The starting design is a nanobody modelled against a bacterial DUF86 domain-containing protein, on a largely helical surface that all three CDRs reach.

Target: MTQRTVLHFLEDILKATDAIYGFVLHMNYEAFANDEKTIRAVEREFEIIGEAVKKIPDSFTEKYPDIPWRSVAGMKDRLTHHYWETEADILWKTIKESVPQLKAIIKKMIENESMEKR

Starting nanobody: QVQLQESGGGLVQPGGSLRLSCTASESISNFIVVGWYRQISGKERELVARIRMISGRTDYSDSVKGRFTITRDNTKNTVYLQMNSLKRGDTAVYYCNALDVNLFGPEDIWGQGTQVTVSS

In silico complex, binder last:
């Protein structure tokens, strides 16, 4: 896996986080919880994030051991599986609290890898 | 790390009442759901009651509807389970559970449990 290929996966993750923000722009919780189309779109973006993370090689993920790569990789399933009737609550909280943290981490990784420091 | 501490369990006669408390080490308004589960000896853990922190909506299992009430006090970081008209079948270890979300996705946080025994 080349460094350029890893950057593509990181960029895919970043794009997915930005798409989530766009989908919920100008929504409050009640608007989101009653908008099944938006909920499914958000879930799709979490699936994209998970798939991109699964393609990042261990040699890269080992450089960032504080990141729970396995948990991020399974994010969509964990967000929608086992939490019947609270799906919108889980997604909303994830969007408001976890997505900003993930975005910040990914942006820093892209910055670090683009400088190609040795 | 987030911790939940249950209290209020004990021995009570049929028809009696108990109030369980679950106190969190952080603000309970940060959780998605806080609830009570119970494990009757020889059975799997089952939902008793839960409260959704965003909406305040409560849910109860059919076996406890009308007898148990879940409430919260955000200023004390505590969720309560008021148990009235207790029956011998309510004898169980009662666990507090909180559902949170972090970078890892949803996470269940469990208390250590408190014993409720309904016996004459």
């Amino acid at each position: 896996m080349t460094q350029r290929t890893v950057l593509h996966f990181l960029e895919d993750i970043l794009k997915a986080t930005d798409a989530i923000y766009g989908f919920v722009l100008h929504m409050n919780y009640e608007a989101f919880a009653n908008d099944e189309k938006t909920i499914r779109a958000v879930e799709r973006e979490f699936e994209i994030i998970g798939e991109a993370v699964k393609k990042i090689p261990d040699s890269f993920t080992e450089k960032y051991p504080d990141i729970p790569w396995r948990s991020v990789a399974g994010m969509k399933d964990r967000l929608t599986h086992h939490y019947w009737e609270t799906e919108a609550d889980i997604l909303w909280k994830t969007i408001k609290e976890s997505v900003p943290q993930l975005k910040a981490i990914i942006k820093k990784m892209i910055e670090n890898e683009s400088m190609e420091k040795r | 790390q987030v911790q939940l501490q249950e209290s209020g369990g004990g021995l009570v006669q049929p028809g009696g009442s108990l109030r369980l408390s679950c106190t969190a080490s952080e603000s309970i308004s940060n959780f998605i759901v806080v609830g009570w589960y119970r494990q009757i000896s020889g059975k799997e853990r089952e939902l008793v009651a839960r409260i959704r922190m965003i909406s305040g909506r409560t849910d109860y299992s059919d076996s406890v509807k009308g007898r148990f009430t879940i409430t919260r006090d955000n200023t004390k970081n505590t969720v309560y389970l008021q148990m009235n008209s207790l029956k011998r079948g309510d004898t169980a270890v009662y666990y507090c559970n909180a559902l949170d979300v972090n970078l890892f996705g949803p996470e269940d946080i469990w208390g250590q449990g408190t014993q409720v025994t309904v016996s004459s």

Numbering is sequential along each chain and follows no antibody scheme. In CDR1, Ile32 rests on target Asp89, Ile90 and Lys93. In CDR2, Arg50 and Arg52 form salt bridges with target Glu85, while CDR3 stretches across target Tyr83, Ile90, Arg78 and Pro68. All structures here are computed, and every outcome is derived from those models, not from measurement.

The first mutant, L99A, truncates a CDR3 leucine lying against target Tyr83 and Ile90. Predicted binding is unchanged, and the starting design remains the incumbent, the best so far. Ala99 touches target Trp84 instead, and rearranged CDR2 salt bridges may offset the lost packing.

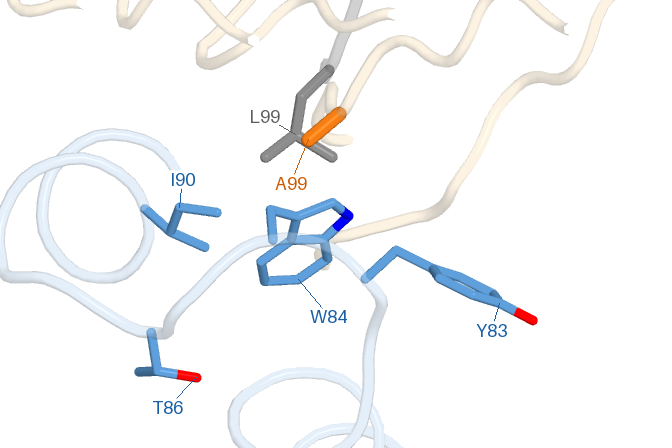
L99A is shown with the old side chain in gray, the new one in orange, and target Tyr83, Trp84 and Ile90 in blue. In every panel, a dashed line is a polar contact in that particular model; only those that persist from model to model count as bonds in the text.

P106I replaces a CDR3 proline that contacts target Arg78, Leu79, Tyr83 and Ile90 and makes a backbone hydrogen bond with Arg78. The mutant ranks higher and becomes the incumbent. Ile106 keeps only the packing against Arg78, but the pose shifts, bringing binder Leu103 onto target Val72 and binder Ile32 onto target Thr86. Releasing proline's backbone constraint may let the loop settle more favorably.

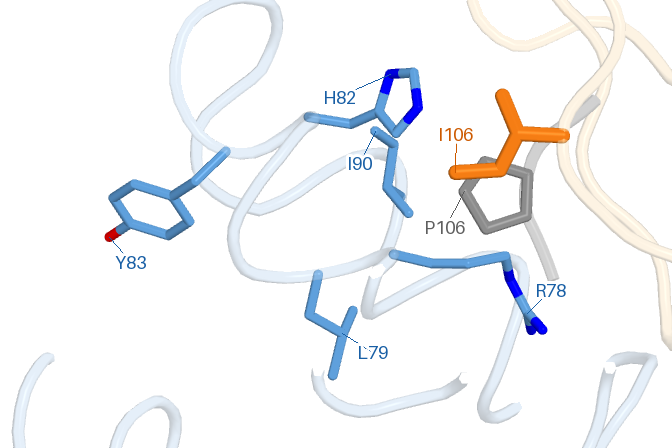
P106I is shown beside target Arg78, Leu79, Tyr83 and Ile90.

In this pose, CDR3 Phe104 leans on target Pro68 and has a backbone hydrogen bond with target Ser71. The change F104L leaves the ranking about level and is not retained. Leucine preserves both interactions, suggesting that neither requires an aromatic ring.

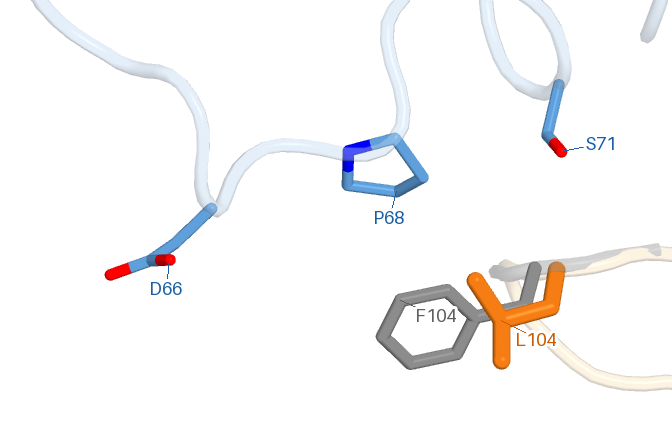
F104L is shown with target Asp66, Pro68 and Ser71.

N30A removes the amide from a CDR1 residue whose backbone hydrogen-bonds to target Lys93. The mutant performs like the incumbent in silico, so Asn30 stays. Alanine keeps the bond, as expected of a main-chain interaction.

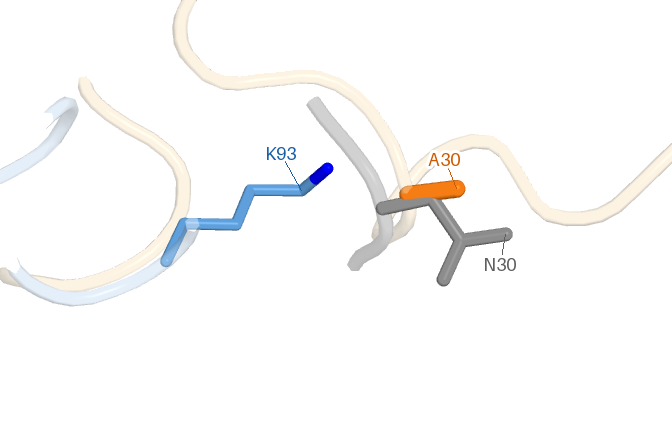
N30A is shown next to target Lys93.

S55F places a large ring in CDR2, where serine only grazes target Tyr29. This change is predicted to diminish binding. Phe55 does settle against Tyr29, while binder Ile32 loses target Thr86. The added contact may not repay the cost of accommodating the ring.

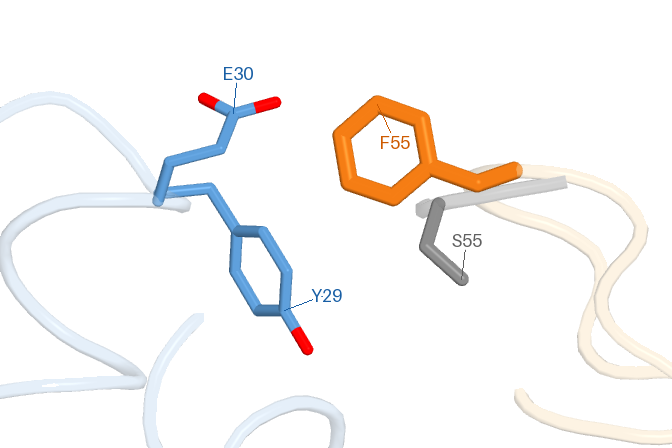
S55F is shown with target Tyr29 and Glu30.

L103V shortens a CDR3 leucine that lies on target Pro68 and Val72 and forms a backbone hydrogen bond with target Ser98. The mutant ranks lower. Val103 loses these interactions and merely brushes target Gln101, and the pose shifts so that binder Phe104 meets Val72. Valine probably lacks the reach to fill this hydrophobic patch.

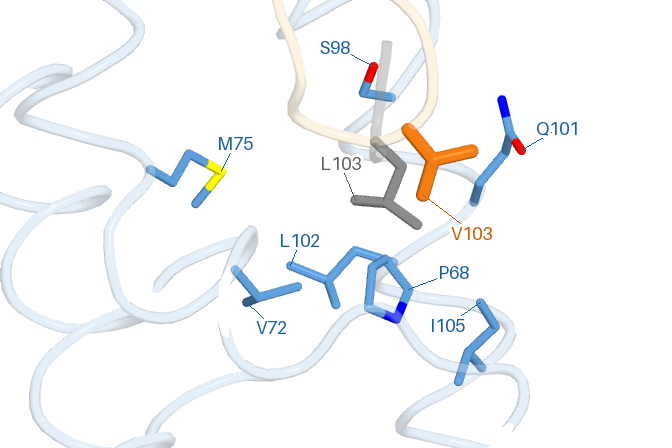
L103V is shown among target Pro68, Val72, Ser98 and Gln101.

I32Y enlarges the CDR1 residue seated against target Thr86, Asp89, Ile90 and Lys93. Predicted binding is reduced. Tyr32 retains all but Thr86, yet binder Arg52 loses its hydrogen bond to the target Glu85 backbone, and binder Asp100 approaches the like-charged target Glu97. The bulkier ring appears to disturb the surrounding interface.

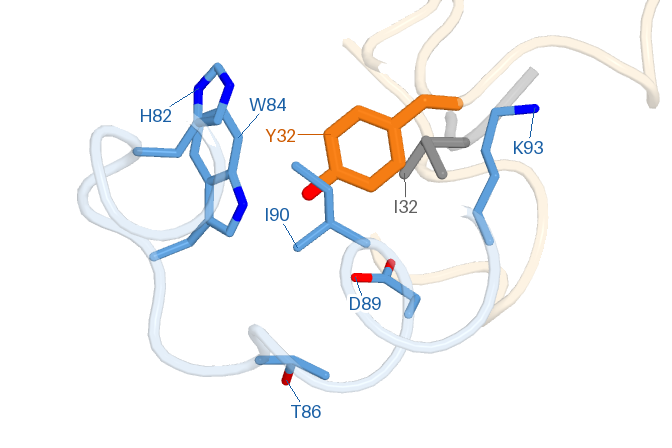
I32Y is shown against target Thr86, Asp89, Ile90 and Lys93.

L99R introduces a charge at binder Leu99, which has no persistent target contact in the incumbent. The change is predicted to be neutral and is set aside. Arg99 reaches target Trp84, but gains and losses elsewhere seem to leave no net benefit.

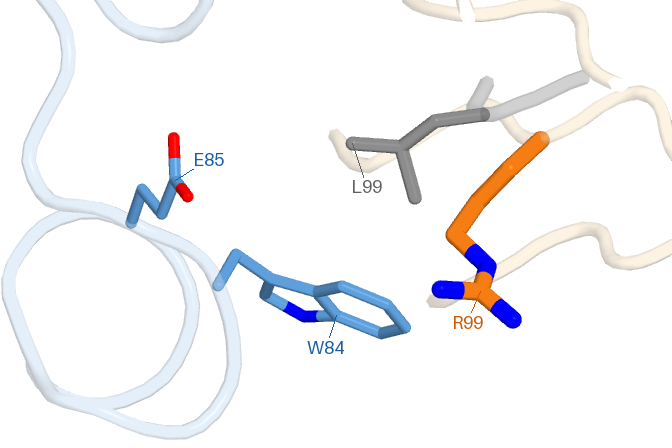
L99R is shown near target Trp84 and Glu85.

L99F puts an aromatic ring in place of the same disengaged leucine. The mutant ranks alongside the incumbent, which stands. Phe99 contacts target Tyr83 and Trp84, so extra packing on this loop apparently adds little.

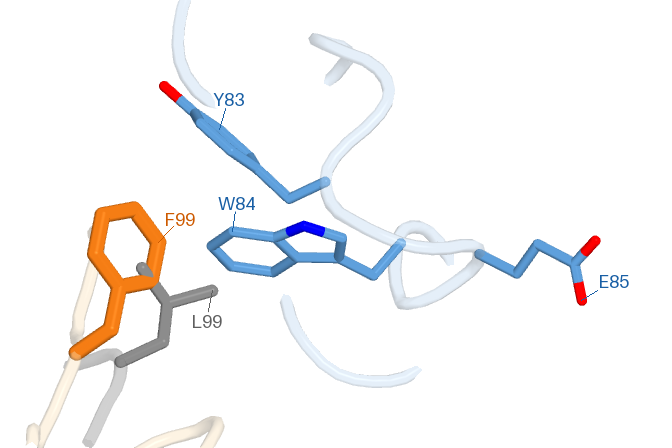
L99F is shown with target Tyr83, Trp84 and Glu85.

F104H substitutes a smaller, polar ring for the binder phenylalanine that engages target Pro68 and Ser71. It outperforms the incumbent in silico and is carried forward. His104 makes the same packing contact and backbone hydrogen bond, so the contacts do not explain the gain. Since leucine is neutral here, polarity may matter more than reduced size.

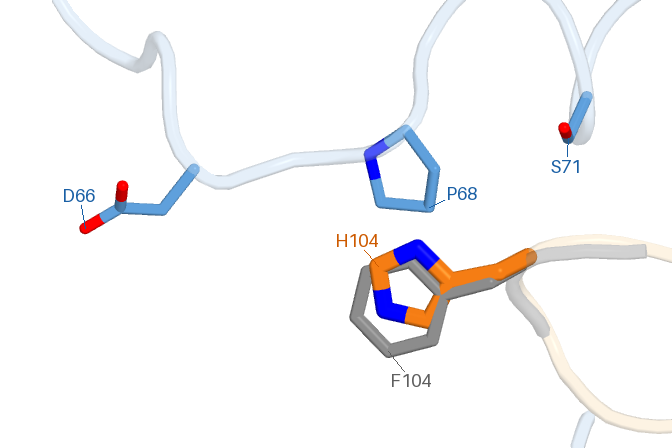
F104H is shown beside target Asp66, Pro68 and Ser71.

R57K exchanges one basic residue for another at a CDR2 position without lasting target contact. Predicted binding is essentially the same, and Arg57 is kept. Lysine also stays clear of the target, which likely accounts for the indifference.

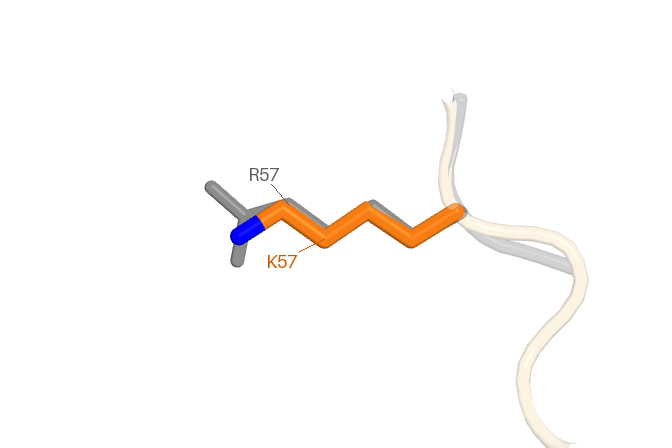
R57K is shown with no target residue close enough to draw.

L103D brings a carboxylate to the site where binder Leu103 covers target Pro68 and Val72 and hydrogen-bonds to target Ser98. The change is predicted to destabilize the complex severely. Asp103 only skims the surface, and neighboring binder His104 loses its hold on target Pro68 and Ser71. Aspartate is short like valine, and its charge probably adds a desolvation penalty on this nonpolar patch.

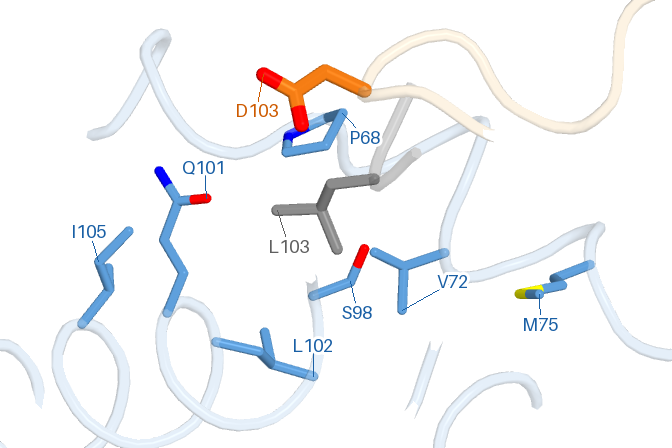
L103D is shown among target Pro68, Val72, Ser98 and Gln101.

L99I moves the branch point of binder Leu99, which now touches target Tyr83. The ranking hardly moves, and leucine remains. Ile99 has no stable contact with the target, implying that the Tyr83 interaction is dispensable in this background.

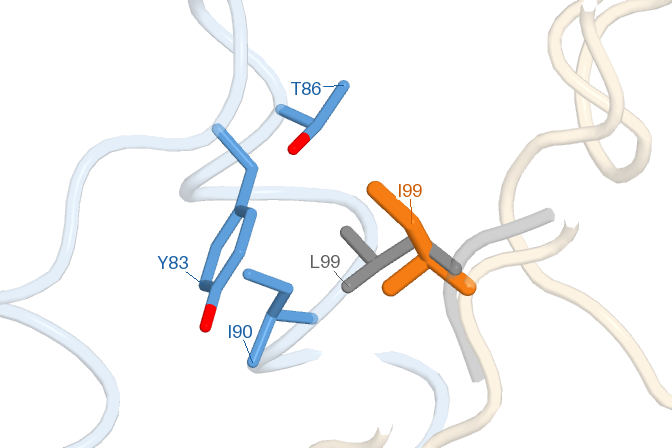
L99I is shown with target Tyr83, Thr86 and Ile90.

V33Y replaces a CDR1 valine that no longer contacts the target consistently. Predicted binding is improved, making this mutant the incumbent. Tyr33 lies against target Thr86 with the other contacts preserved, so the longer side chain plausibly bridges a gap left by valine.

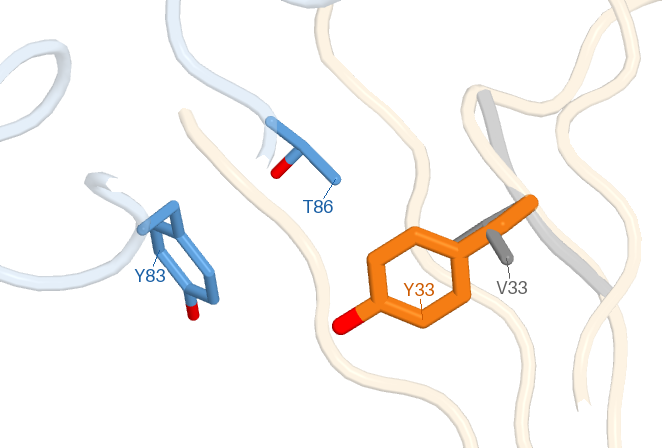
V33Y is shown near target Tyr83 and Thr86.

I32P places proline where the binder's isoleucine meets target Asp89, Ile90 and Lys93. The mutant underperforms by a wide margin in silico. Pro32 keeps only Lys93. In CDR2, Arg50 and Arg52 lose their bonds to target Glu85, and Ile54 leaves target Asp89. Proline may both remove packing and distort CDR1 enough to unseat the adjacent loop.

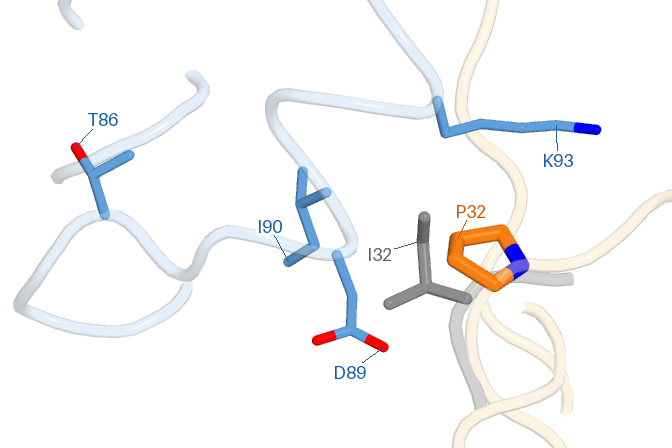
I32P is shown against target Thr86, Asp89, Ile90 and Lys93.

V101I adds a carbon to a CDR3 valine that rests on target Ile90 and has a backbone hydrogen bond with target Lys93. It ranks lower than the incumbent. Ile101 preserves both interactions, so the contacts offer no explanation, although crowding is possible.

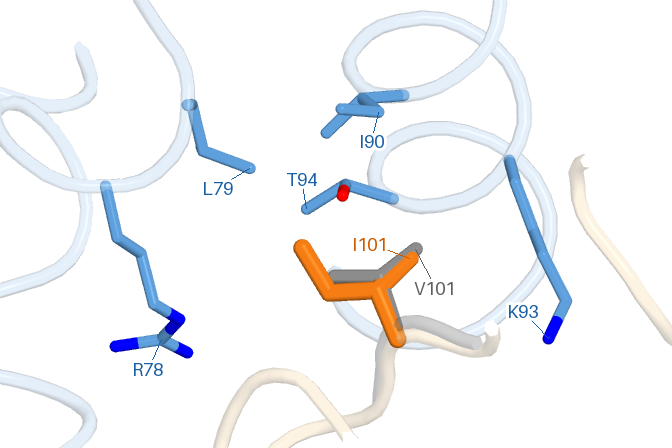
V101I is shown with target Ile90, Lys93 and Thr94.

L99I is now made in the Tyr33 background, where binder Leu99 contacts both target Tyr83 and Ile90. Here it is predicted to diminish binding. Ile99 again disengages, and binder Arg50 loses its salt bridge with target Glu85, although binder Tyr33 gains a hydrogen bond to target Thr86. Because earlier changes at this position, including this one, are tolerated, the cost probably depends on the surrounding residues.

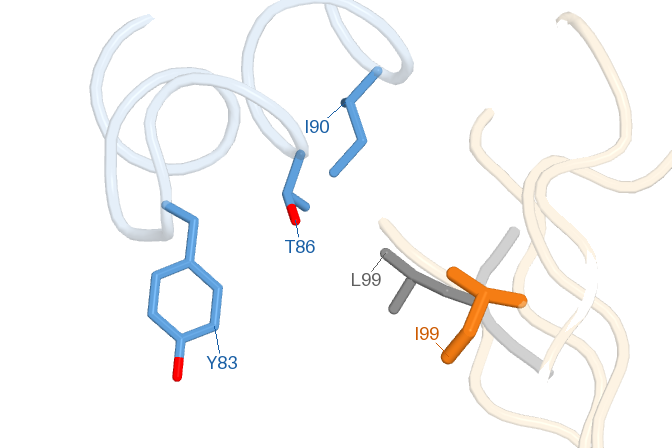
L99I is shown beside target Tyr83, Thr86 and Ile90.

The best design overall combines P106I, F104H and V33Y. It ranks far higher than the starting nanobody, and its interface is predicted with confidence.

Final nanobody: QVQLQESGGGLVQPGGSLRLSCTASESISNFIYVGWYRQISGKERELVARIRMISGRTDYSDSVKGRFTITRDNTKNTVYLQMNSLKRGDTAVYYCNALDVNLHGIEDIWGQGTQVTVSS

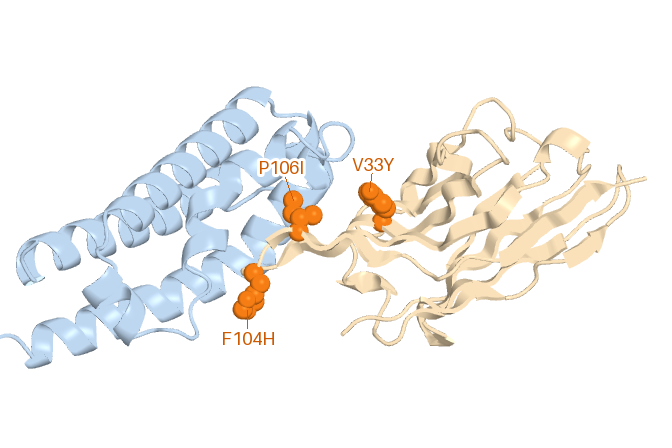
The final complex is shown with the target in pale blue, the binder in pale orange, and the side chains that differ from the start as orange spheres.

Against this target, the predictions favor aliphatic side chains of closely matched size at the main contacts: binder Leu103 on target Pro68 and Val72, binder Ile32 on target Asp89, Ile90 and Lys93, and binder Val101 on target Ile90. They prefer isoleucine to proline at binder position 106, beside target Arg78 and Tyr83, a polar histidine at 104 against target Pro68, and a tyrosine at 33 long enough to reach target Thr86. Salt bridges from binder Arg50 to target Glu85 and from binder Asp100 to target Lys93 accompany this packing, though neither position is varied.

Binder positions 30 and 57 tolerate the changes tried, and position 99 is often permissive, but leucine is favored over isoleucine there once Tyr33 is present. The models argue against a short or acidic residue at 103, proline or tyrosine at 32, and added bulk at 55 or 101.